# Fitting a helical minibinder to the ATP synthase epsilon chain

How does a pair of helices grip a patch of beta strands? On the ATP synthase epsilon chain of Corynebacterium diphtheriae, greasy side chains lie among charges and exposed backbone, so a binder must cover the former without leaving polar groups stranded.

Every structure and ranking here reflects a computer prediction, with nothing measured at the bench.

Target: MADITVELVSVERMLWSGKASIVTAQTVEGEIGVLPGHEPLLAQLVDNGVVTIRPVDGDKLVAAVQGGFLSISKEKVTILAEYAIWADEVNTAESESHLQADDEISKARAEAELKAVRRKAEA

Starting binder: HNLTPHEMKQAYRRFYVGLINDYLQQAEDERETLKKGELPEPDPEEAIATVDRFMEKMKAMRSRIRQ

Here is the predicted structure of the unmutated complex.
């Protein structure tokens, strides 16, 4: 019955707020899984990452996340993303075309988006 | 009270920047604790440098949002 309070926010909007049994994120130090009672932590997110949230009352949520920070406190877990989009919102063809971009930000964003789509498709 | 879509977006951005400012304050507090030597830390100078790098990245992100 243990859970964690989670907020996933980006510069453009709040994507999600609720209770979850586990959150995963990709930090510059590696992938981290956050369970209830996790020690406080502030970590930097990668530019081509994925966040997963397992809500206590719903199906798995998967987002592409580019940049920002993961904050774990006694009260809540916040994913403070610079850019974020739900896997279900990704236009796969457009993401694939951006893998060839010269701009590193666009390439990393496309990588995050395609990883999120693959991760959402997994069980 | 009926905010326009533009006003709602501006209010959200102020909220988001406020989150960054809160995390910058937390980082500053951790930095000060490390400088006082109140926590067991095998390499406090490297820990302080790590906090400083986090703060610089947060400030850079905040600056991009304001532009």
């Amino acid at each position: 019955m243990a859970d964690i309070t989670v907020e996933l926010v980006s510069v453009e909007r709040m994507l999600w707020s609720g209770k979850a049994s586990i959150v995963t994120a990709q930090t510059v130090e590696g992938e981290i899984g956050v369970l209830p009672g996790h020690e406080p932590l502030l970590a930097q997110l990668v530019d081509n990452g994925v966040v997963t949230i397992r809500p206590v009352d719903g199906d798995k949520l998967v987002a592409a996340v580019q940049g920002g920070f993961l904050s774990i406190s006694k009260e809540k877990v916040t994913i403070l993303a610079e850019y974020a989009i739900w896997a279900d919102e990704v236009n796969t063809a457009e993401s694939e075309s951006h893998l060839q971009a010269d701009d590193e930000i666009s390439k990393a964003r496309a990588e995050a988006e395609l990883k999120a789509v693959r991760r959402k498709a997994e069980a | 009270h009926n905010l326009t879509p533009h006003e709602m977006k501006q209010a959200y951005r102020r909220f988001y920047v406020g989150l960054i400012n809160d995390y910058l304050q937390q980082a500053e507090d951790e930095r000060e604790t490390l400088k006082k030597g109140e926590l067991p830390e095998p390499d406090p100078e490297e820990a302080i440098a790590t906090v400083d790098r986090f703060m610089e990245k947060m400030k850079a992100m905040r600056s991009r949002i304001r532009q």

Each round modifies the reference, the best design so far. Replaced residues belong to the binder, and the partners they touch belong to the target.

## Round 1: L19I, Y23I and F54K

L19 touches L80, Y23 meets S71 and L80 while hydrogen-bonding to T78, and F54 covers L42 and A43. What do two isoleucines and a lysine do?

The variant ranks far better and becomes the reference. I19 reaches V9, I23 covers L42, S71 and L80, and K54 lies against L42 and F69, hydrogen-bonding to L42's backbone. Binder I20 also gains L80, and binder Q26 bonds to S71. The helices may seat more snugly, though no single replacement can claim the credit.

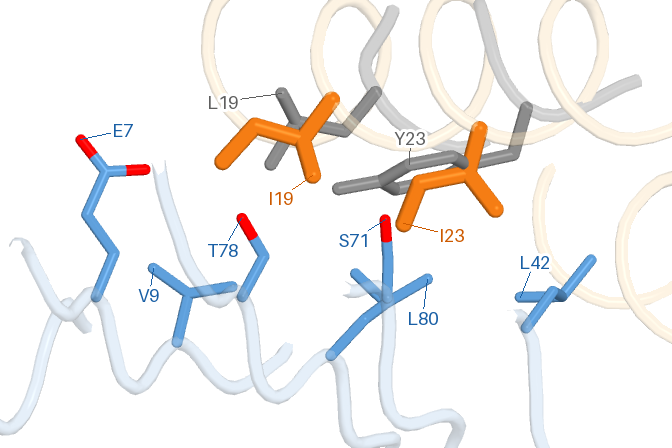
Y23I and L19I, with old side chains gray, new ones orange, and target residues including V9, L42 and L80 blue. Throughout, dashed lines are the polar contacts of just the one model drawn; the text follows the consensus of the predictions, so the two can differ.

## Round 2: Y12W, I23M and Q26I

Y12 hydrogen-bonds to the target backbone at S10, R13 and M14. I23 covers L42, S71 and L80, while Q26 bonds to S71 and the backbone of L41 and I72. What if all three change?

The ranking holds about level, so the reference stays. W12 bonds to the S10 and V11 backbone, M23 adds F69 and T78, and I26 trades its bonds for contact with L42. Gains and losses may cancel.

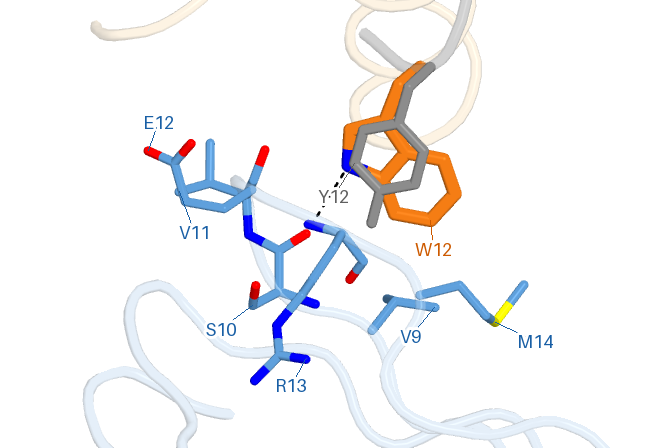
Y12W beside target residues V9 through M14.

## Round 3: M61K

M61 rests on F69, L80 and E82. How does lysine fare there?

It ranks worse, despite keeping F69 and L80, forming a salt bridge with E82 and bonding to G67's backbone. Partly burying a charge may cost more than those bonds repay.

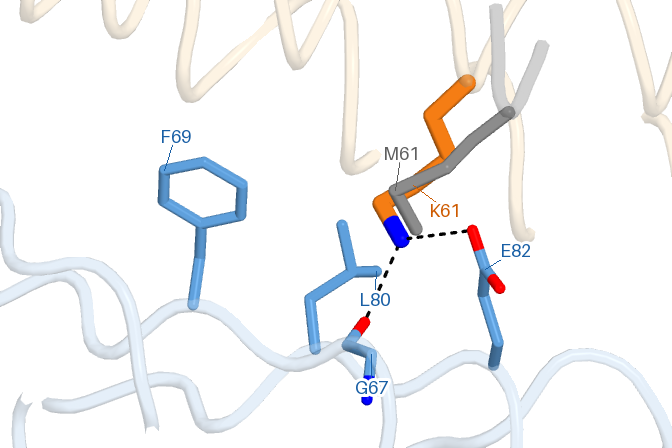
M61K with target G67, F69, L80 and E82.

## Round 4: Y12E, K57T and R64Y

Y12 holds the backbone around S10, K57 lies on Q44 and F69, and R64 pairs with E82. What happens when they change together?

This design ranks far worse. Binder E12 only grazes the target, T57 keeps just F69, and Y64 has no lasting partner. Losses on both helices probably add up.

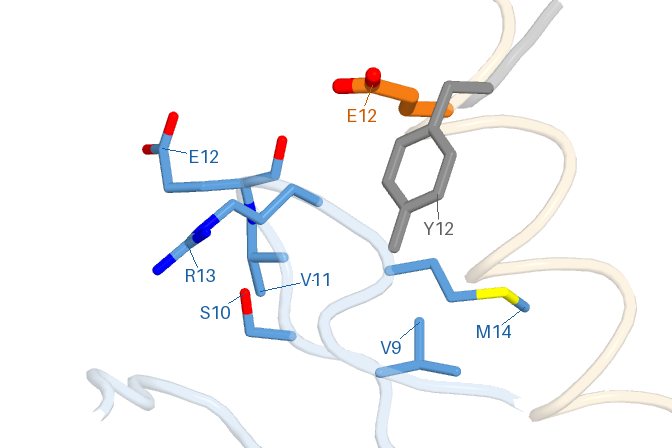
Y12E near target residues V9 through M14.

## Round 5: A27W, M58F and M61E

A27 brushes L42, M58 touches F69, and M61 meets F69, L80 and E82. How do two aromatics and an acid compare?

They rank far worse, and the binder cannot be placed reliably. Crowding or repulsion from target E82 could contribute, but there are no trustworthy contacts to check.

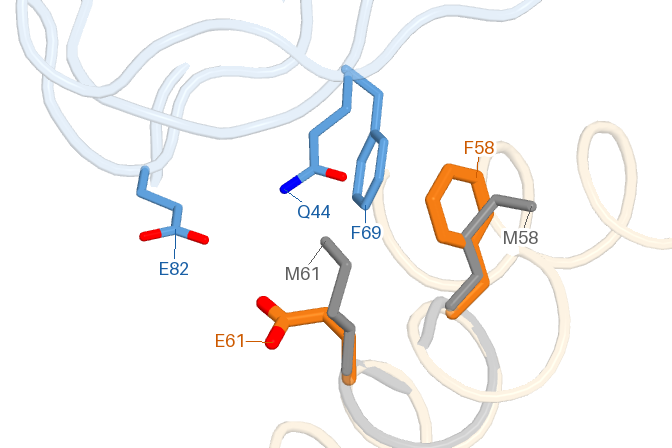
M61E and M58F near target Q44, F69 and E82, with the old binder overlaid on the new pose.

## Round 6: F15L, Y16M and M58N

F15 touches M14 and M58 touches F69, while Y16 covers V9, S10, V11 and L80 and bonds to A81's backbone. What comes of replacing this trio?

The result ranks far worse, with its placement uncertain. Removing two rings and adding a polar amide may erode the hydrophobic face.

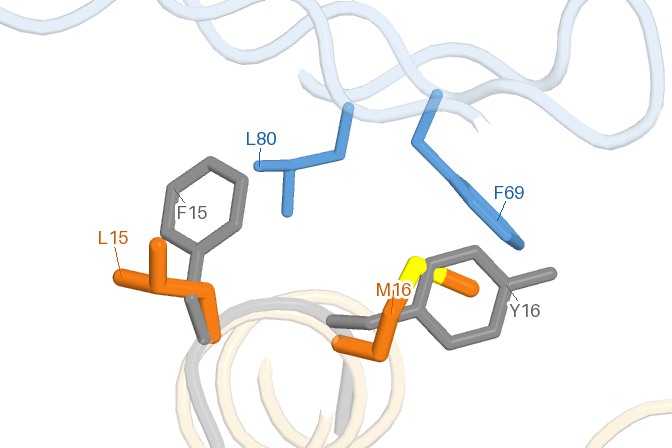
Y16M and F15L near target F69 and L80, with the old binder overlaid on the new pose.

## Round 7: Y12W

Besides making backbone bonds, Y12 leans on target E12, R13 and M14. What does tryptophan alone do?

It ranks about the same and is not kept. W12 retains those neighbors, adds V9, and bonds to the S10 and V11 backbone. Either ring, each carrying a hydrogen-bond donor, seems to suit this loop.

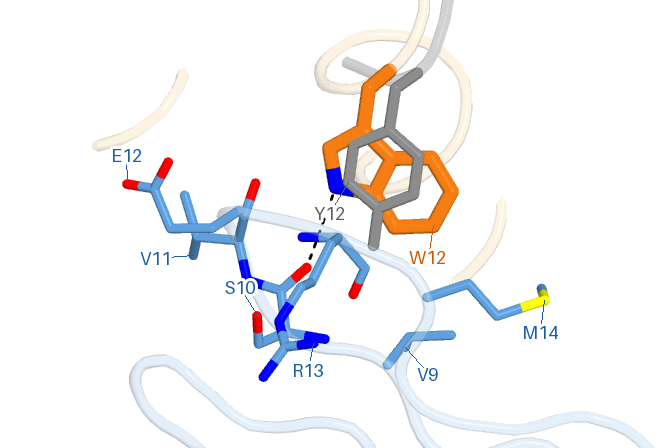
Y12W alongside target residues V9 through M14.

## Round 8: Y16L

Y16 spans V9, S10, V11 and L80, with a hydrogen bond to A81. How does leucine compare?

Leucine ranks better and is carried forward. L16 gives up S10 and A81 but keeps V9, V11 and L80. This nonpolar cluster probably accommodates a compact hydrocarbon more easily than a phenol.

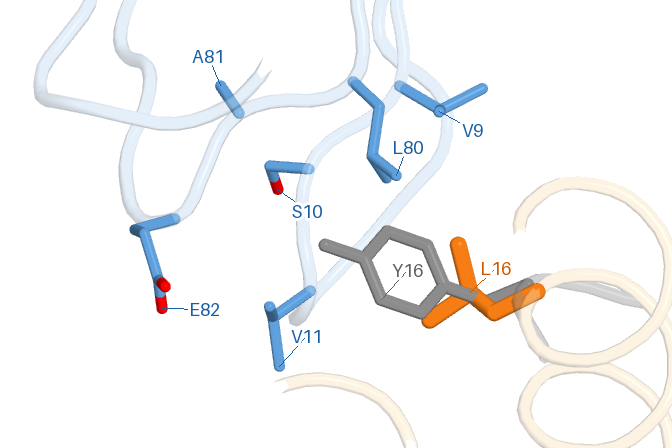
Y16L with target V9, V11, L80 and A81.

## Round 9: E30M

E30 only skims L42. Does methionine make a difference?

The ranking hardly moves, and E30 stays. M30 also skims L42, suggesting a position too peripheral to matter much.

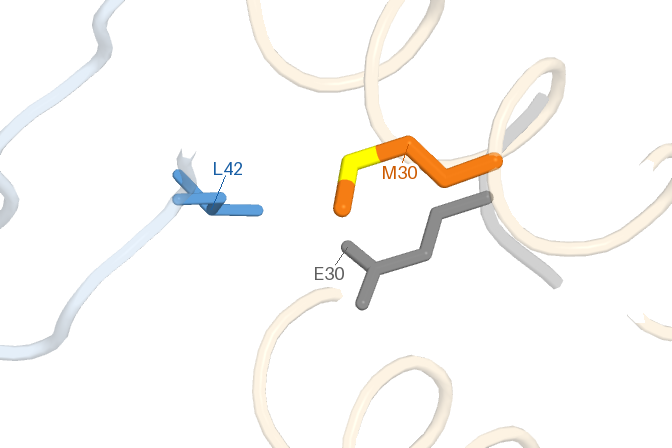
E30M beside target L42.

## Round 10: M58Y

M58 sits against F69. What about tyrosine here?

It ranks far worse, and no dependable pose emerges. The rigid ring may be too bulky for a space that flexible methionine fits.

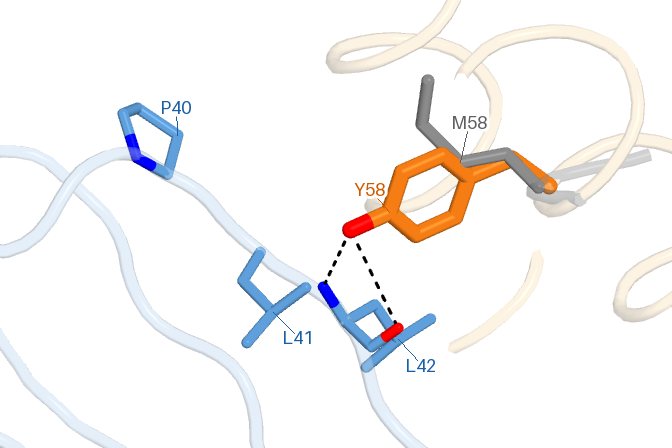
M58Y near target P40, L41 and L42, with the old binder overlaid on the new pose.

## Round 11: L16A

L16 contacts V9, V11 and L80. What follows from shortening it to alanine?

The design ranks worse. A16 makes no persistent contact, and although binder Y12 and M61 pick up V11, the cluster is probably left underfilled.

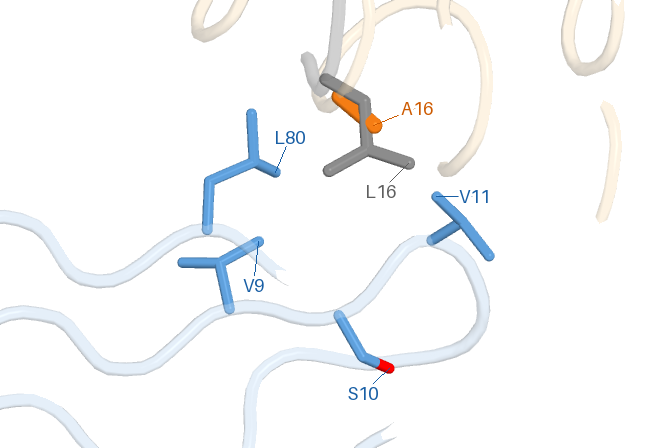
L16A with target V9, S10, V11 and L80.

## Round 12: R13Q, I23H and K54R

Binder R13 has no regular partner, I23 covers L42, S71 and L80, and K54 holds L42 and F69. Where do glutamine, histidine and arginine lead?

The combination ranks worse, and the binder sits differently. H23 touches L41 and L42 and bonds to S71, while Q13 and R54 hold nothing steadily. Losing lysine's backbone bond and isoleucine's nonpolar cover may both matter.

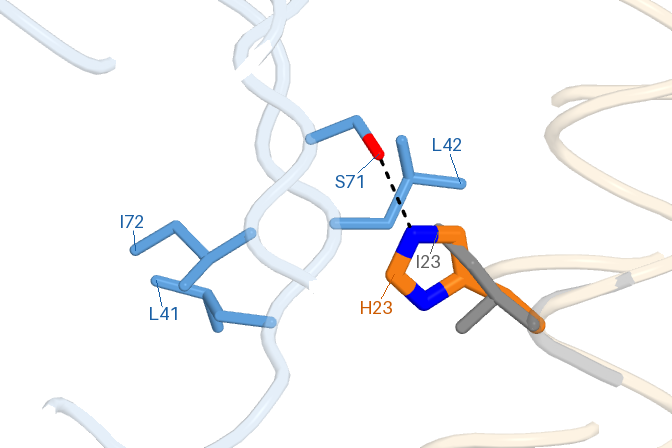
I23H near target L41, L42 and S71, with the old binder overlaid on the new pose.

## Round 13: Y12D, K57F and M58V

Y12 grips the backbone around S10, K57 meets Q44 and F69, and M58 also touches F69. How does this set fare?

It ranks far worse. F57 and V58 keep F69, and F57 adds G67, but D12 scarcely reaches the target. As in round 4, an acid near target E12 is a plausible culprit, though never tested alone.

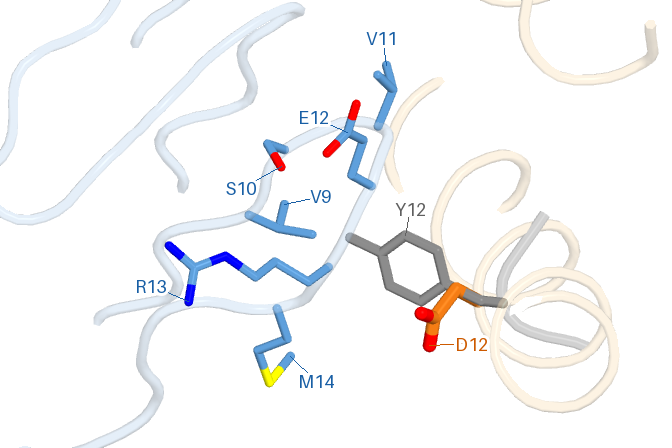
Y12D near target residues V9 through M14.

## Round 14: L16A, K54R and K57E

L16 covers V9, V11 and L80, K54 holds L42 and F69, and K57 meets Q44 and F69. What is the joint effect of replacing them?

The variant ranks far worse. R54 keeps the L42 backbone bond and pairs with E29, but A16 disengages and E57 retains only F69. L16A alone costs less, so the lysine replacements probably add harm.

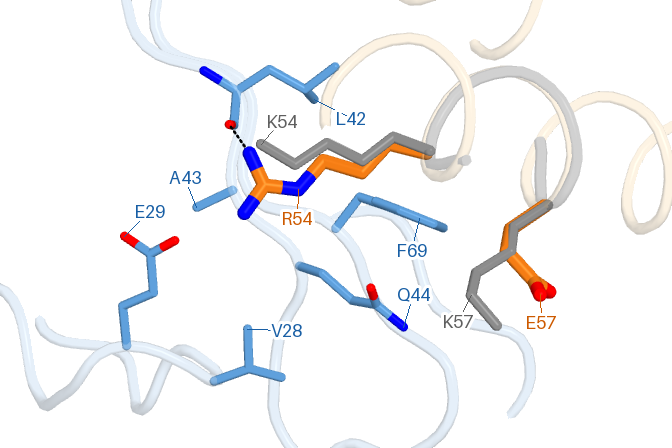
K54R and K57E with target E29, L42, Q44 and F69.

## Round 15: I19L

I19 touches V9. Does returning to leucine matter?

The two rank about equally, so I19 remains. L19 adds T78, while some contacts elsewhere slip. Either branched hydrocarbon appears adequate.

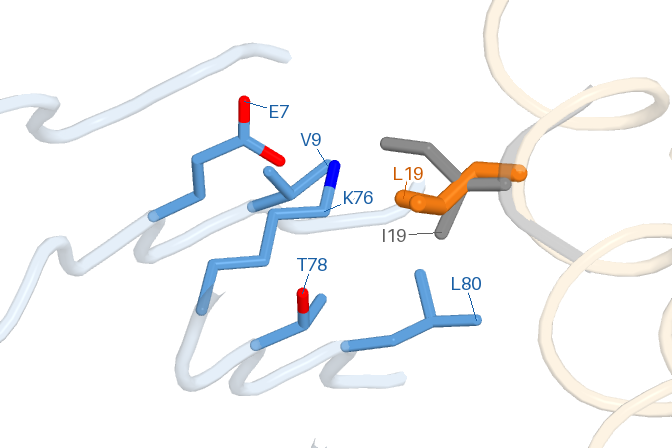
I19L with target V9, T78 and L80.

## Round 16: I19D

What if I19, still resting on V9, becomes aspartate?

Aspartate ranks worse. D19 forms a salt bridge with K76 but loses V9 and sits near E7. Repulsion and lost nonpolar contact likely outweigh the new pairing.

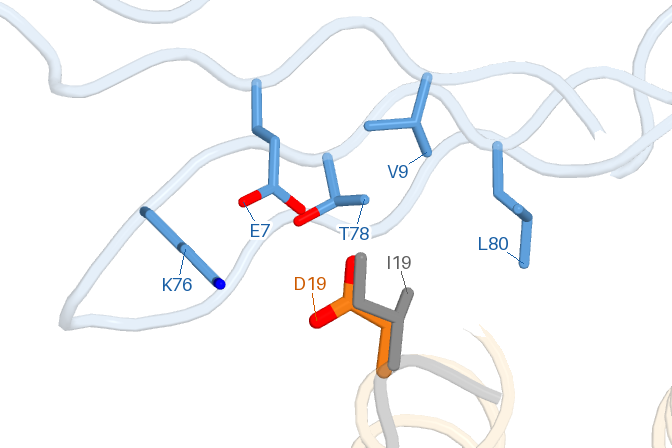
I19D with target E7, V9 and K76.

## Round 17: M58I

M58 leans on F69. How does isoleucine do?

It ranks roughly level, leaving the reference unchanged. I58 touches L42 as well as F69, so an extra contact need not mean progress.

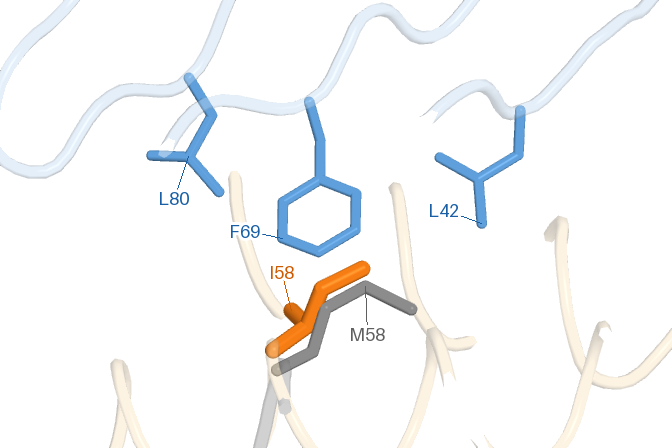
M58I with target L42, F69 and L80.

## Round 18: K35A

K35 has no consistent contact with the target. Does trimming it register?

The ranking is essentially unchanged, and K35 stays. A35 also lacks a partner, as expected away from the interface.

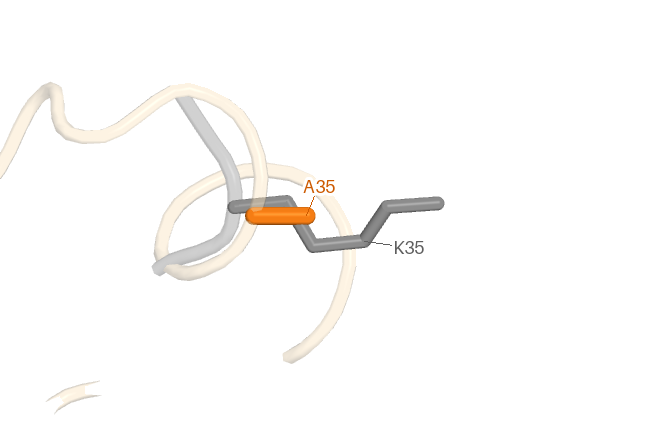
K35A, with no target residue near enough to draw.

## Round 19: M58L

M58's partner is still F69. What does leucine offer?

It ranks slightly better and joins the reference. L58 also touches F69, so the contacts do not explain the gain. Leucine may simply lose less flexibility on settling into place.

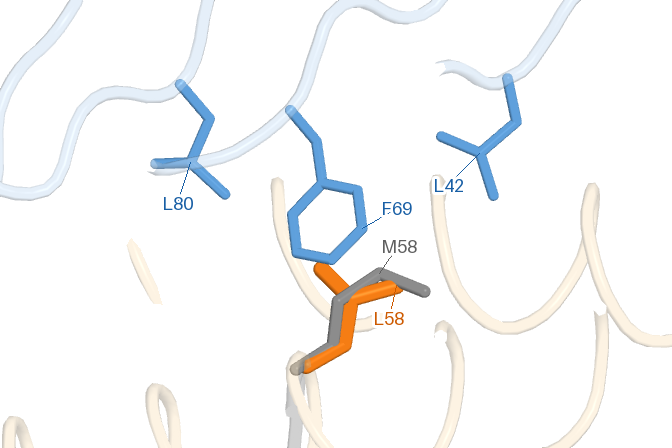
M58L with target L42, F69 and L80.

## What this target wants

The best design carries Y16L, L19I, Y23I, F54K and M58L. It ranks far better than the start, with a confidently predicted interface.

Best binder: HNLTPHEMKQAYRRFLVGIINDILQQAEDERETLKKGELPEPDPEEAIATVDRKMEKLKAMRSRIRQ

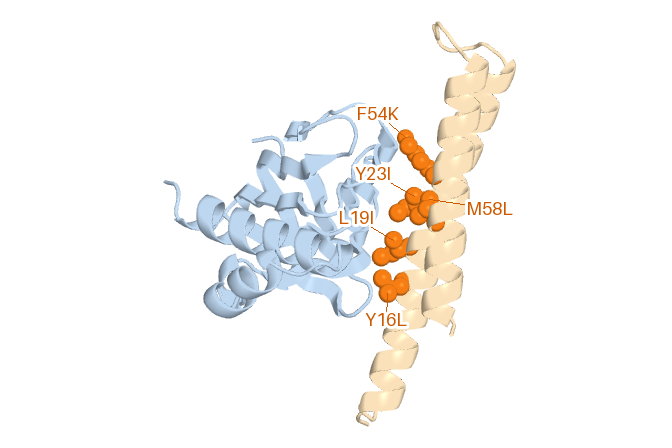
The whole complex, with the target pale blue, the binder pale orange, and side chains that differ from the start as orange spheres.

On the binder's first helix, the predictions favor an aromatic hydrogen-bond donor at position 12, facing the target backbone around S10. They prefer medium-sized hydrocarbons at 16, 19 and 23, which join binder F15 and I20 in covering target V9, V11, M14, L42 and L80. Binder Q26 supplies hydrogen bonds around target S71.

On the second helix, they favor leucine at 58, narrowly, against target F69, and methionine over lysine at 61. The best design also has lysines at 54 and 57 along target F69 and arginine at 64 paired with target E82, though these positions are only changed in combination.

The predictions argue against an aromatic ring at 58, alanine at 16, aspartate at 19, charge at 61 and probably an acid at 12. Where a charged residue displaces a hydrophobic one on this face, even a new salt bridge does not make up the difference.